Target, a DUF4397 domain-containing protein from Lachnospiraceae: MSSLLEILSPMPIYSFLIIYYTNSFLRSGFMQKKEMVPQAFIRFFHAFPSGESFTLYLDEKPLAQDLLFEDFTHYFSLEPGTHTLELRHTHTHEMITTKKISVFNQKIYTCLIAPASFKLLTPICFFLEDIRRPLPDGHLVIRLGHFAATISRLELSLEEEKTLFRHISFGELSSYTAFPPGNYTLKLQEAATHTVLFTQSIKLKPYRFYSVYAVGQGTKDYPYLAILPLDGPSYL

Starting design, a 71-residue minibinder: DESFTRRFGRKLLEVRIDGEDIVIRIFRVDRDGRRRLLKEFDFHRSDFEDDEELEEFIDELEDYLQMHRAL

Predicted complex (target, then binder):
Amino acid sequence: MSSLLEILSPMPIYSFLIIYYTNSFLRSGFMQKKEMVPQAFIRFFHAFPSGESFTLYLDEKPLAQDLLFEDFTHYFSLEPGTHTLELRHTHTHEMITTKKISVFNQKIYTCLIAPASFKLLTPICFFLEDIRRPLPDGHLVIRLGHFAATISRLELSLEEEKTLFRHISFGELSSYTAFPPGNYTLKLQEAATHTVLFTQSIKLKPYRFYSVYAVGQGTKDYPYLAILPLDGPSYL
Amino acid sequence: DESFTRRFGRKLLEVRIDGEDIVIRIFRVDRDGRRRLLKEFDFHRSDFEDDEELEEFIDELEDYLQMHRAL
């Protein structure tokens, strides 16, 4: 049988095996060199509930291409300072918005494409920071970002009868809250009615930064759901 | 034998352990709930030093699936 590296294709999962072995090496403490280079990090998240594909340009260079609803990129590194971000429709190249952003050394960001409001389904960019912070021993941190169309306020619970985030308005990103690792049932509810919008069994691991992004619009094609990425402070 | 699945947005991880054979599959799930196989790993238990190494591999794969659009 060939080695694992010899049987793998040059697909994205092959990149996983390189990252897996690299992370094992870095966890052993042999190499910390990347933290000395002045750089910031940004990822892009398509949270707009439509069939439209978007492409993002950074300083006129196409950086994240052909994003579809629910897709998010890896973190790109960029120099600290001011950059110009452009969002365009992929197929028409029509500019949706342009924005100057300022990024700082060792800071981590998410640019999220979502509806302008819970009533106005026009795509805009939300420029968010994935804030580094110390973690309590044996714990993770988790936050809620509310970008679900037609819903004014959300609640999130991970355990029955215990609301973790309450009254989260559309476009709001909560602070990171410490939480113990375990297996949970994630439940999103409309705050006013307690109507259950989405549930999912999840596993939360220690020493990680999680974001729960509530997205969708409650239609058959774009139901309400939660996307649970692992945030950059977990591994950058 | 053992099996479990775990959902990561539109990605689905399936791990199946049948004696010495370990099959790990990654699917993309469309809006209709239909699965499309993106990648399959076929391992023998001896490909891992012990159960802890297998669990670490799965943990890192799950983290990878949560880091970005994989595959």
């Amino acid at each position: 049988m060939s080695s694992l590296l010899e049987i793998l294709s040059p697909m994205p999962i092959y990149s996983f095996l390189i990252i897996y072995y690299t992370n094992s090496f870095l966890r052993s403490g042999f190499m910390q060199k990347k933290e000395m280079v002045p750089q910031a990090f940004i990822r892009f998240f398509h949270a707009f509930p439509s069939g439209e594909s978007f492409t993002l340009y950074l300083d006129e260079k196409p950086l994240a291409q052909d994003l579809l609803f629910e897709d998010f990129t890896h973190y790109f590194s960029l120099e600290p300072g001011t950059h110009t971000l452009e969002l365009r429709h992929t197929h028409t190249h029509e500019m949706i918005t342009t924005k100057k952003i300022s990024v700082f050394n060792q800071k981590i960001y998410t640019c999220l494409i979502a509806p302008a409001s819970f009533k106005l389904l026009t795509p805009i960019c939300f420029f968010l920071e994935d804030i580094r912070r110390p973690l309590p021993d044996g714990h993770l941190v988790i936050r809620l970002g509310h970008f679900a169309a037609t819903i004014s306020r959300l609640e999130l619970s991970l355990e029955e009868e215990k609301t973790l985030f309450r009254h989260i308005s559309f476009g709001e990103l909560s602070s990171y809250t410490a939480f113990p690792p375990g297996n949970y049932t994630l439940k999103l509810q409309e705050a006013a009615t307690h109507t259950v919008l989405f549930t999912q069994s999840i596993k939360l691991k220690p020493y990680r930064f999680y974001s729960v992004y509530a997205v969708g619009q409650g239609t058959k094609d774009y139901p309400y759901l939660a996307i649970l990425p692992l945030d950059g402070p977990s591994y950058l | 034998d053992e099996s479990f699945t775990r959902r990561f947005g539109r990605k689905l991880l399936e791990v199946r352990i049948d004696g010495e054979d370990i099959v790990i599959r990654i699917f993309r799930v469309d809006r209709d709930g239909r699965r499309r196989l993106l990648k399959e790993f076929d391992f023998h238990r001896s490909d891992f030093e012990d159960d802890e190494e297998l669990e670490e591999f799965i943990d890192e794969l799950e983290d990878y699936l949560q880091m970005h659009r994989a595959l």

The site on the target includes a hydrophobic helix (I13, F16, Y20), an acidic and aromatic stretch from E70 to H74, and a basic cluster (K203, K205, R208) near L230. The binder's helix lays nonpolar side chains against the target helix and turns acidic ones toward the cluster, while its tail runs along target F72. All structures and binding effects here are computed, and however plausible, none has been measured.

The first candidate makes the change H68→Y in the binder's tail, which is predicted to be harmless. Histidine rests against target T73 and H74, and the larger tyrosine reaches F72 as well. The added contact brings no clear benefit, so the starting design stays.

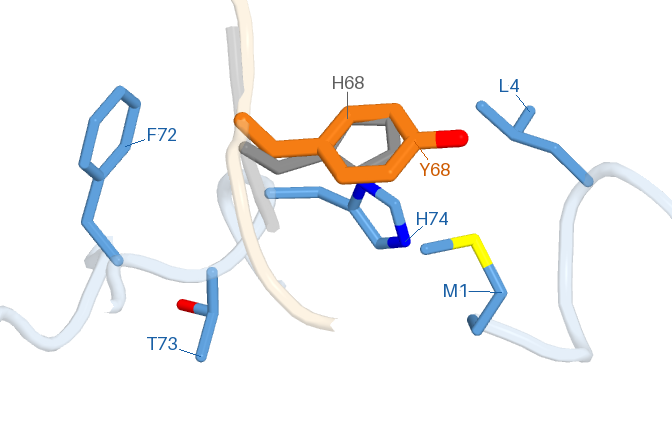
H68→Y beside target F72, T73 and H74, with the old side chain in gray, the new one in orange and target residues in blue. The close-ups each come from a single predicted structure, whose polar contacts are dashed; the text counts only contacts that most of the models share.

R69→Q, one position along the tail, is predicted to be helpful. Both residues lie against target F72 and share a backbone hydrogen bond with it, so the local contacts do not explain the gain, though the binder shifts its position. This becomes the best design so far.

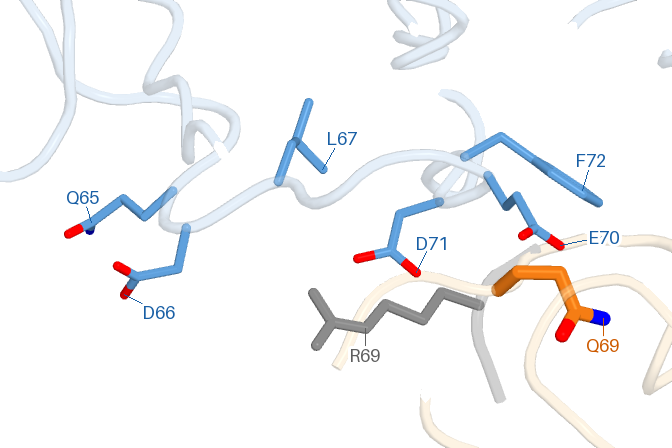
R69→Q near target E70, D71 and F72.

Combining K39→F in the binder's fourth strand with F57→Q, E62→A and D63→E in its helix is expected to give a weaker binder. Beforehand, K39 and F57 touch the target helix, E62 pairs with target K205, and D63 pairs with K205 and R208. The candidate cannot be placed reliably and is dropped. Disturbed salt bridges may contribute, but no single change can be blamed.

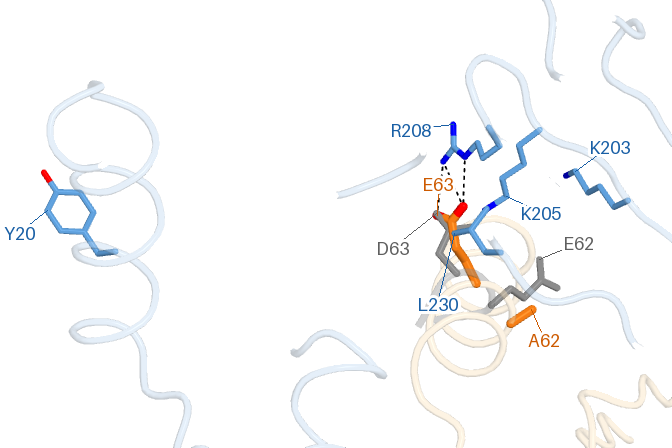
D63→E and E62→A with target K203, K205 and R208.

The calculation strongly disfavors the set R10→Q, L61→H, A70→V and L71→F. In the best design so far, loop residue R10 hydrogen-bonds to the backbone of target F69, helix residue L61 meets target F16, and tail residue A70 pairs backbones with target F72. Binder L71 has no consistent partner. The candidate's position is uncertain, leaving the cause open, and it is set aside.

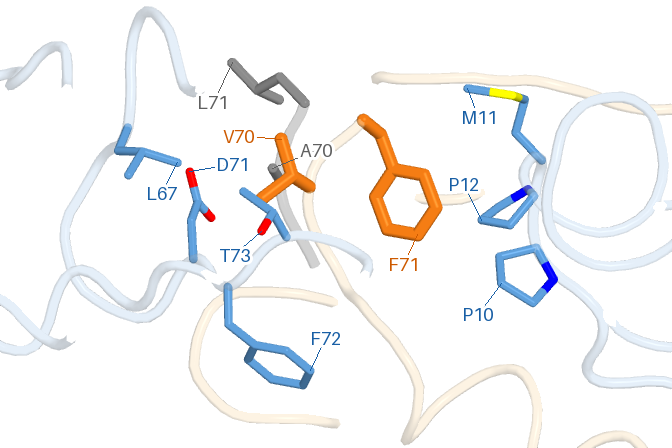
A70→V and L71→F with target P12, D71 and F72.

Y64→L in the binder's helix is predicted to make little difference. Tyrosine lies on target F16, whereas leucine meets target L4 and Y20. The binder moves, and its F57 and L61 also leave F16. One set of hydrophobic contacts seems to substitute for another, and the change is not kept.

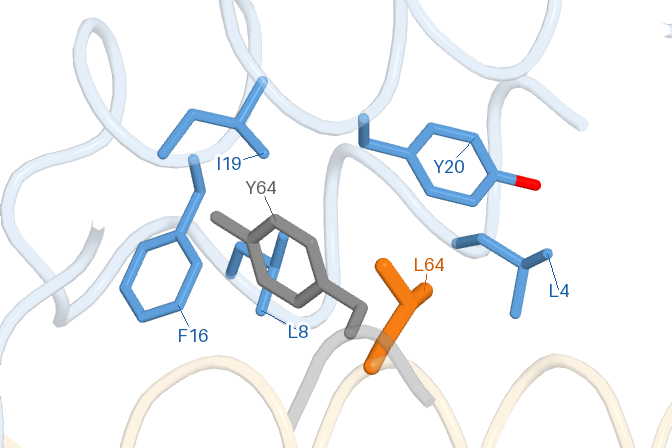
Y64→L among target L4, F16 and Y20.

A candidate carrying R31→H, L61→V, Y64→F and Q66→F is expected to be a much weaker binder. Before the changes, loop residue R31 hydrogen-bonds to target Y222, L61 and Y64 cover target F16, and Q66 bonds to the backbone of target L228 and L230. Phenylalanine lacks glutamine's hydrogen-bonding amide, which may be part of the cost, but there is no dependable complex to inspect. The set is discarded.

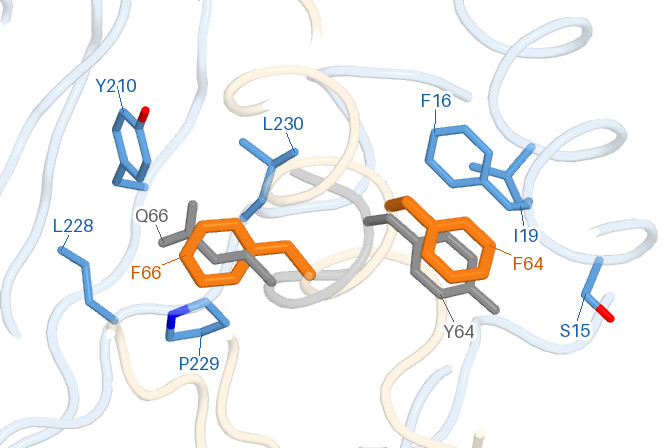
Q66→F and Y64→F with target F16, L228 and L230.

On its own, Q66→N, near the end of the binder's helix, is predicted to be harmful. Asparagine retains the amide on a side chain one carbon shorter, so it probably cannot reach the backbone of target L228. That remains an inference, because the binder's placement becomes uncertain. Q66 stays.

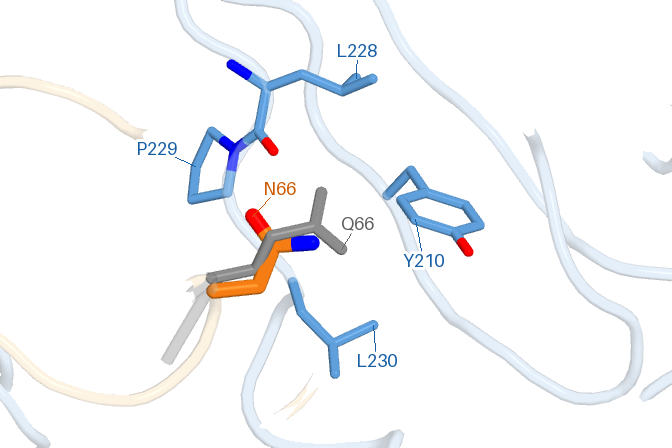
Q66→N beside target Y210, L228 and L230.

The pair K39→Q and L61→F is disfavored by the calculation. The long lysine leans on target I13, which glutamine only grazes, while phenylalanine keeps leucine's contact with target F16. Binder H68 also gains target F72. Looser coverage of I13 or extra bulk at position 61 could be responsible, and neither change is retained.

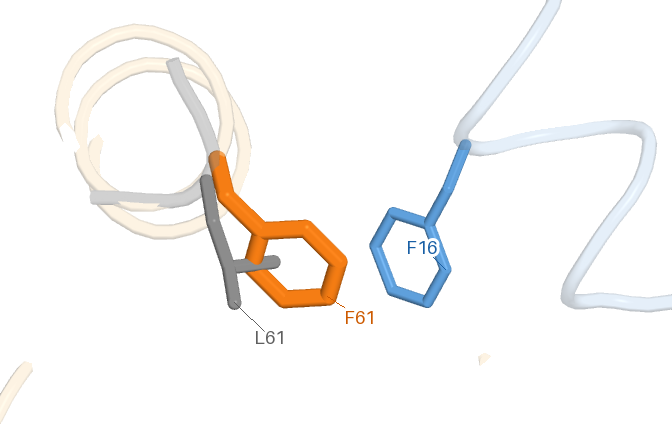
L61→F against target F16.

Together, the helix changes F57→M, E60→R, L61→R and Q66→S are predicted to be very harmful. Binder F57, E60 and L61 cover the patch formed by target F16, L17 and Y20. Arginines plausibly suit that nonpolar surface poorly, and serine is probably too short to bond to target L228. No trustworthy arrangement emerges to separate these effects, and the candidate is dropped.

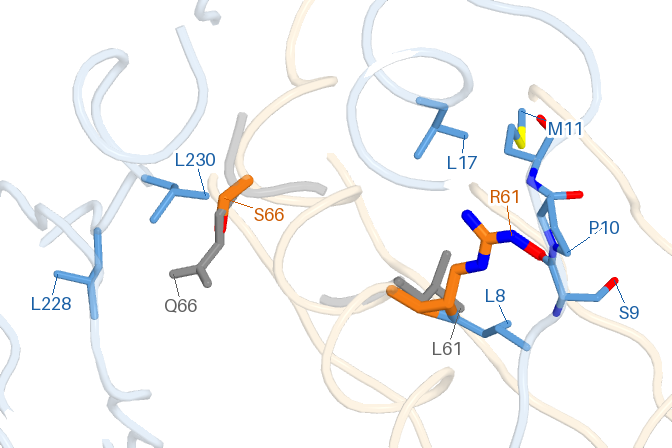
Q66→S and L61→R with target L17, L228 and L230.

F57→A alone is predicted to be harmless. Alanine still touches target F16 but gives up L17. Elsewhere, binder Y64 gains target I19, and A70 loses its backbone bond to target F72. A large ring appears dispensable at this helix position, though the best design so far is unchanged.

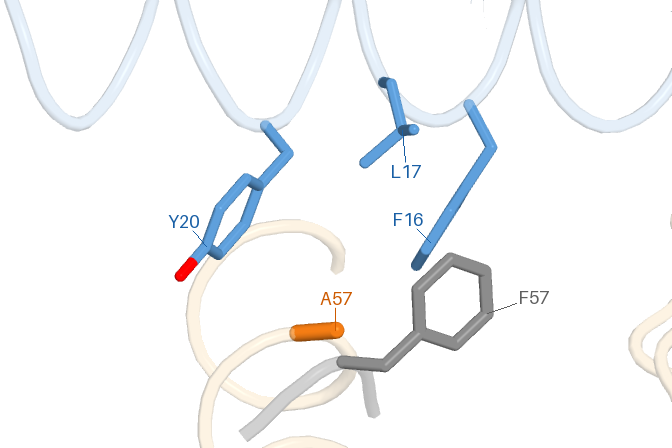
F57→A facing target F16, L17 and Y20.

The calculation is indifferent to D63→W in the binder's helix. Aspartate's salt bridges to target K205 and R208 give way to a broad ring that lies across the basic cluster, Y210 and L230 and bonds to the backbone of K203. As the binder shifts, its D59 and E62 lose salt bridges and its E60 gains one. Added packing may offset the lost charge pairing, and D63 stays.

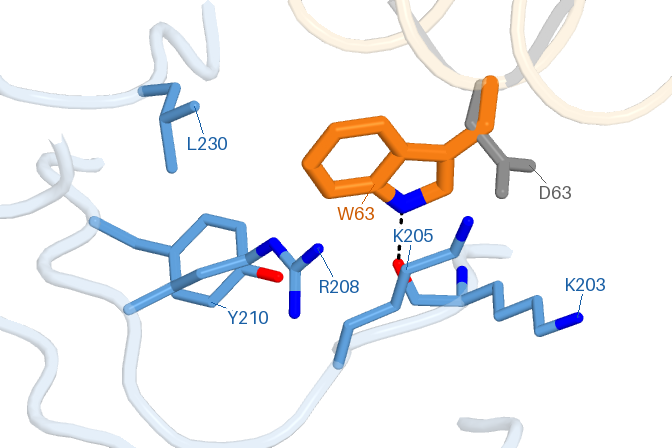
D63→W with target K203, K205, R208 and Y210, the old binder laid onto the new pose.

With R31→Q, F57→A, Y64→L and A70→E, the candidate is expected to be a stronger binder. Loop position 31 moves from target Y222 to G51 and L68, A57 meets target F16 and Y20, and L64 meets target N23. The tail rearranges: binder H68 now bonds to the backbone of target F72, leaving binder Q69 and E70 without steady partners. F57→A and Y64→L are each neutral alone, so the gain may come from the other changes or from the combination. All four carry forward.

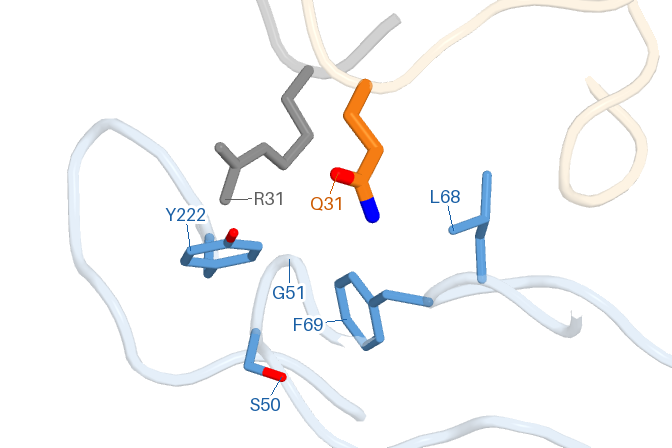
R31→Q with target G51, L68 and Y222.

A57→V is predicted to leave binding about the same. Valine touches target L17 in place of F16 and Y20, and a shift of the binder brings its L64 and L71 onto Y20. Nonpolar contacts again seem interchangeable here, and alanine remains.

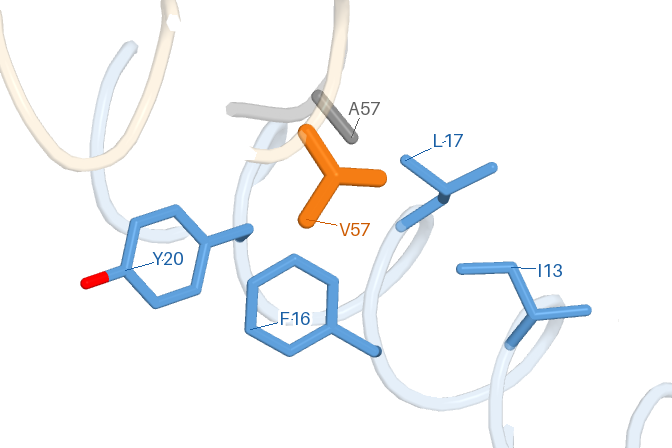
A57→V among target I13, F16, L17 and Y20.

Pairing F41→V in the fourth strand with D63→Y in the helix is strongly disfavored by the calculation. F41 covers target S15 and F16, and D63 now forms salt bridges with target R27, K205 and R208. The candidate has no well-defined placement and is rejected. Since tryptophan is tolerated at 63 in an earlier background, losing the F41 ring may matter, but the two changes are not separated.

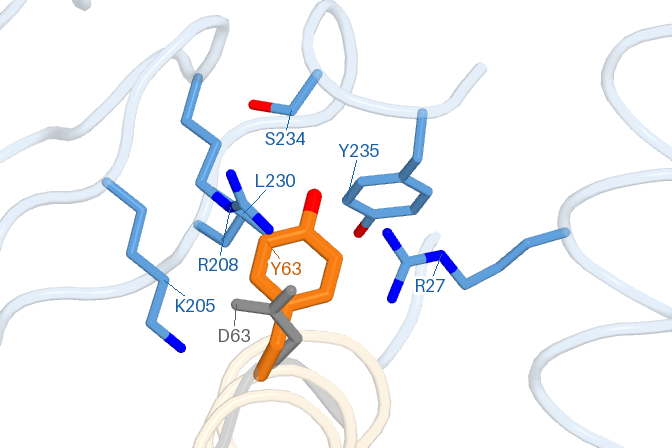
D63→Y with target R27, K205 and R208, the candidate laid onto the earlier design's pose.

F43→N in the fourth strand with Q69→I in the tail is expected to make a much stronger binder. Where phenylalanine rests on target I13 and F16, asparagine touches P12 and hydrogen-bonds to the I13 backbone. Isoleucine gives the idle position 69 a hydrophobic partner in target Y20. The binder resettles, with its I24 on target I13 and its K39 on F16. Either change could drive the gain, and both enter the best design so far.

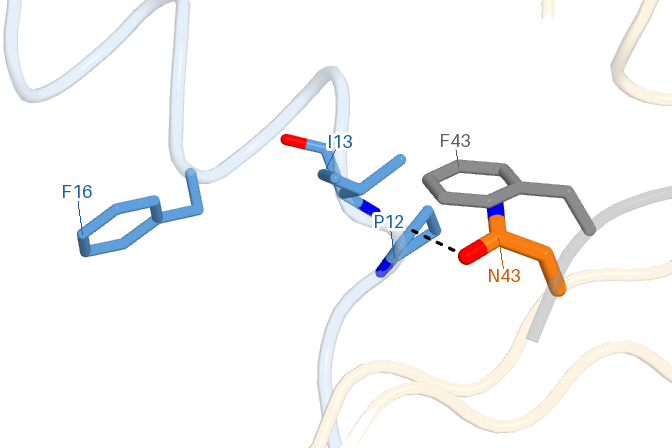
F43→N beside target P12, I13 and F16.

The calculation favors H68→G in the tail. Glycine gives up histidine's contact with target F72 but preserves the backbone hydrogen bond to target H74. Binder L71 gains target F16 and E62 pairs with target K205, while some contacts near target M11 and P12 lapse. Glycine's flexibility may let the tail settle more easily, and it is kept.

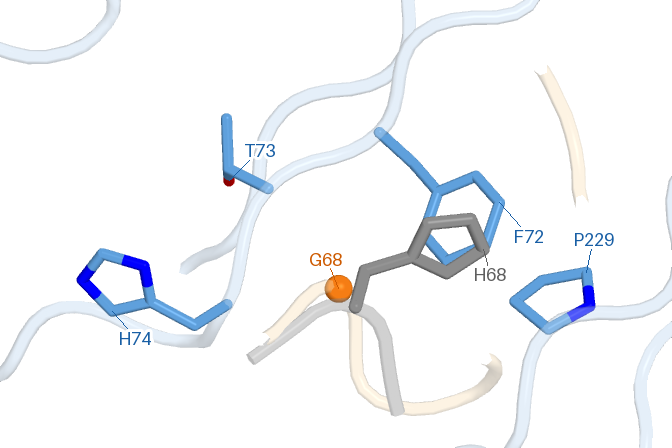
H68→G near target F72, T73 and H74.

K39→E in the fourth strand is predicted to be harmless. Lysine lies against target F16, whereas glutamate loses that contact and sits near the like charge of target E6. These contacts would suggest a penalty, so they do not explain the result. K39 stays.

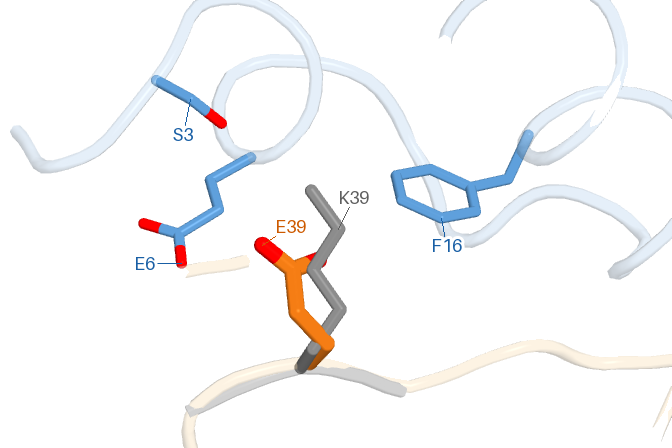
K39→E with target S3, E6 and F16.

The best design overall carries R31→Q, F43→N, F57→A, Y64→L, H68→G, R69→I and A70→E. Its interface is modelled with confidence, and it is expected to be a much stronger binder than the starting design.

Its sequence: DESFTRRFGRKLLEVRIDGEDIVIRIFRVDQDGRRRLLKEFDNHRSDFEDDEELEEAIDELEDLLQMGIEL

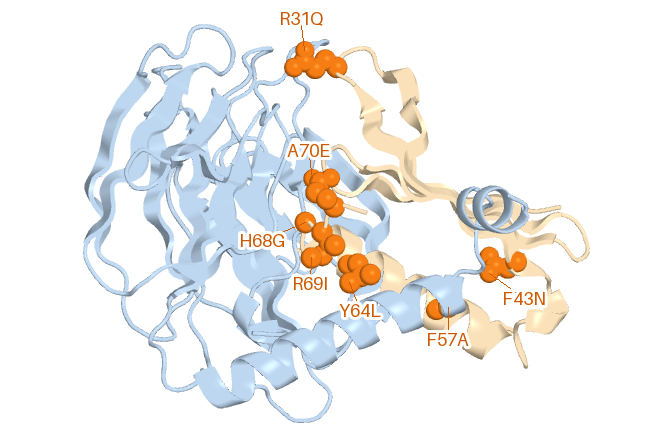
The whole final complex, with the target in pale blue, the binder in pale orange and side chains that differ from the start as orange spheres.

The predictions favor a binder that covers the target's hydrophobic helix and satisfies the exposed backbone around the site. Binder I24, F41, F48, A57 and L61 gather around target I13, binder F41 and L71 cover F16, and binder L64 and I69 meet Y20. These positions suit nonpolar side chains, though not necessarily large ones: 57 accepts alanine or valine, and 64 accepts leucine. Hydrogen bonds to the target backbone come from asparagine at 43, glycine at 68 and glutamine at 66, where length appears to matter. Charges complete the interface, with binder R7, R10 and R28 facing target E70 and D71, and binder D59, E62 and D63 facing target K203, K205 and R208, although tryptophan can stand in at 63.

The clearest thing to avoid is shortening binder Q66. Every candidate that replaces binder L61 is also disfavored, as are those that replace F41 or R10, but these changes always come with others, so their individual costs remain uncertain.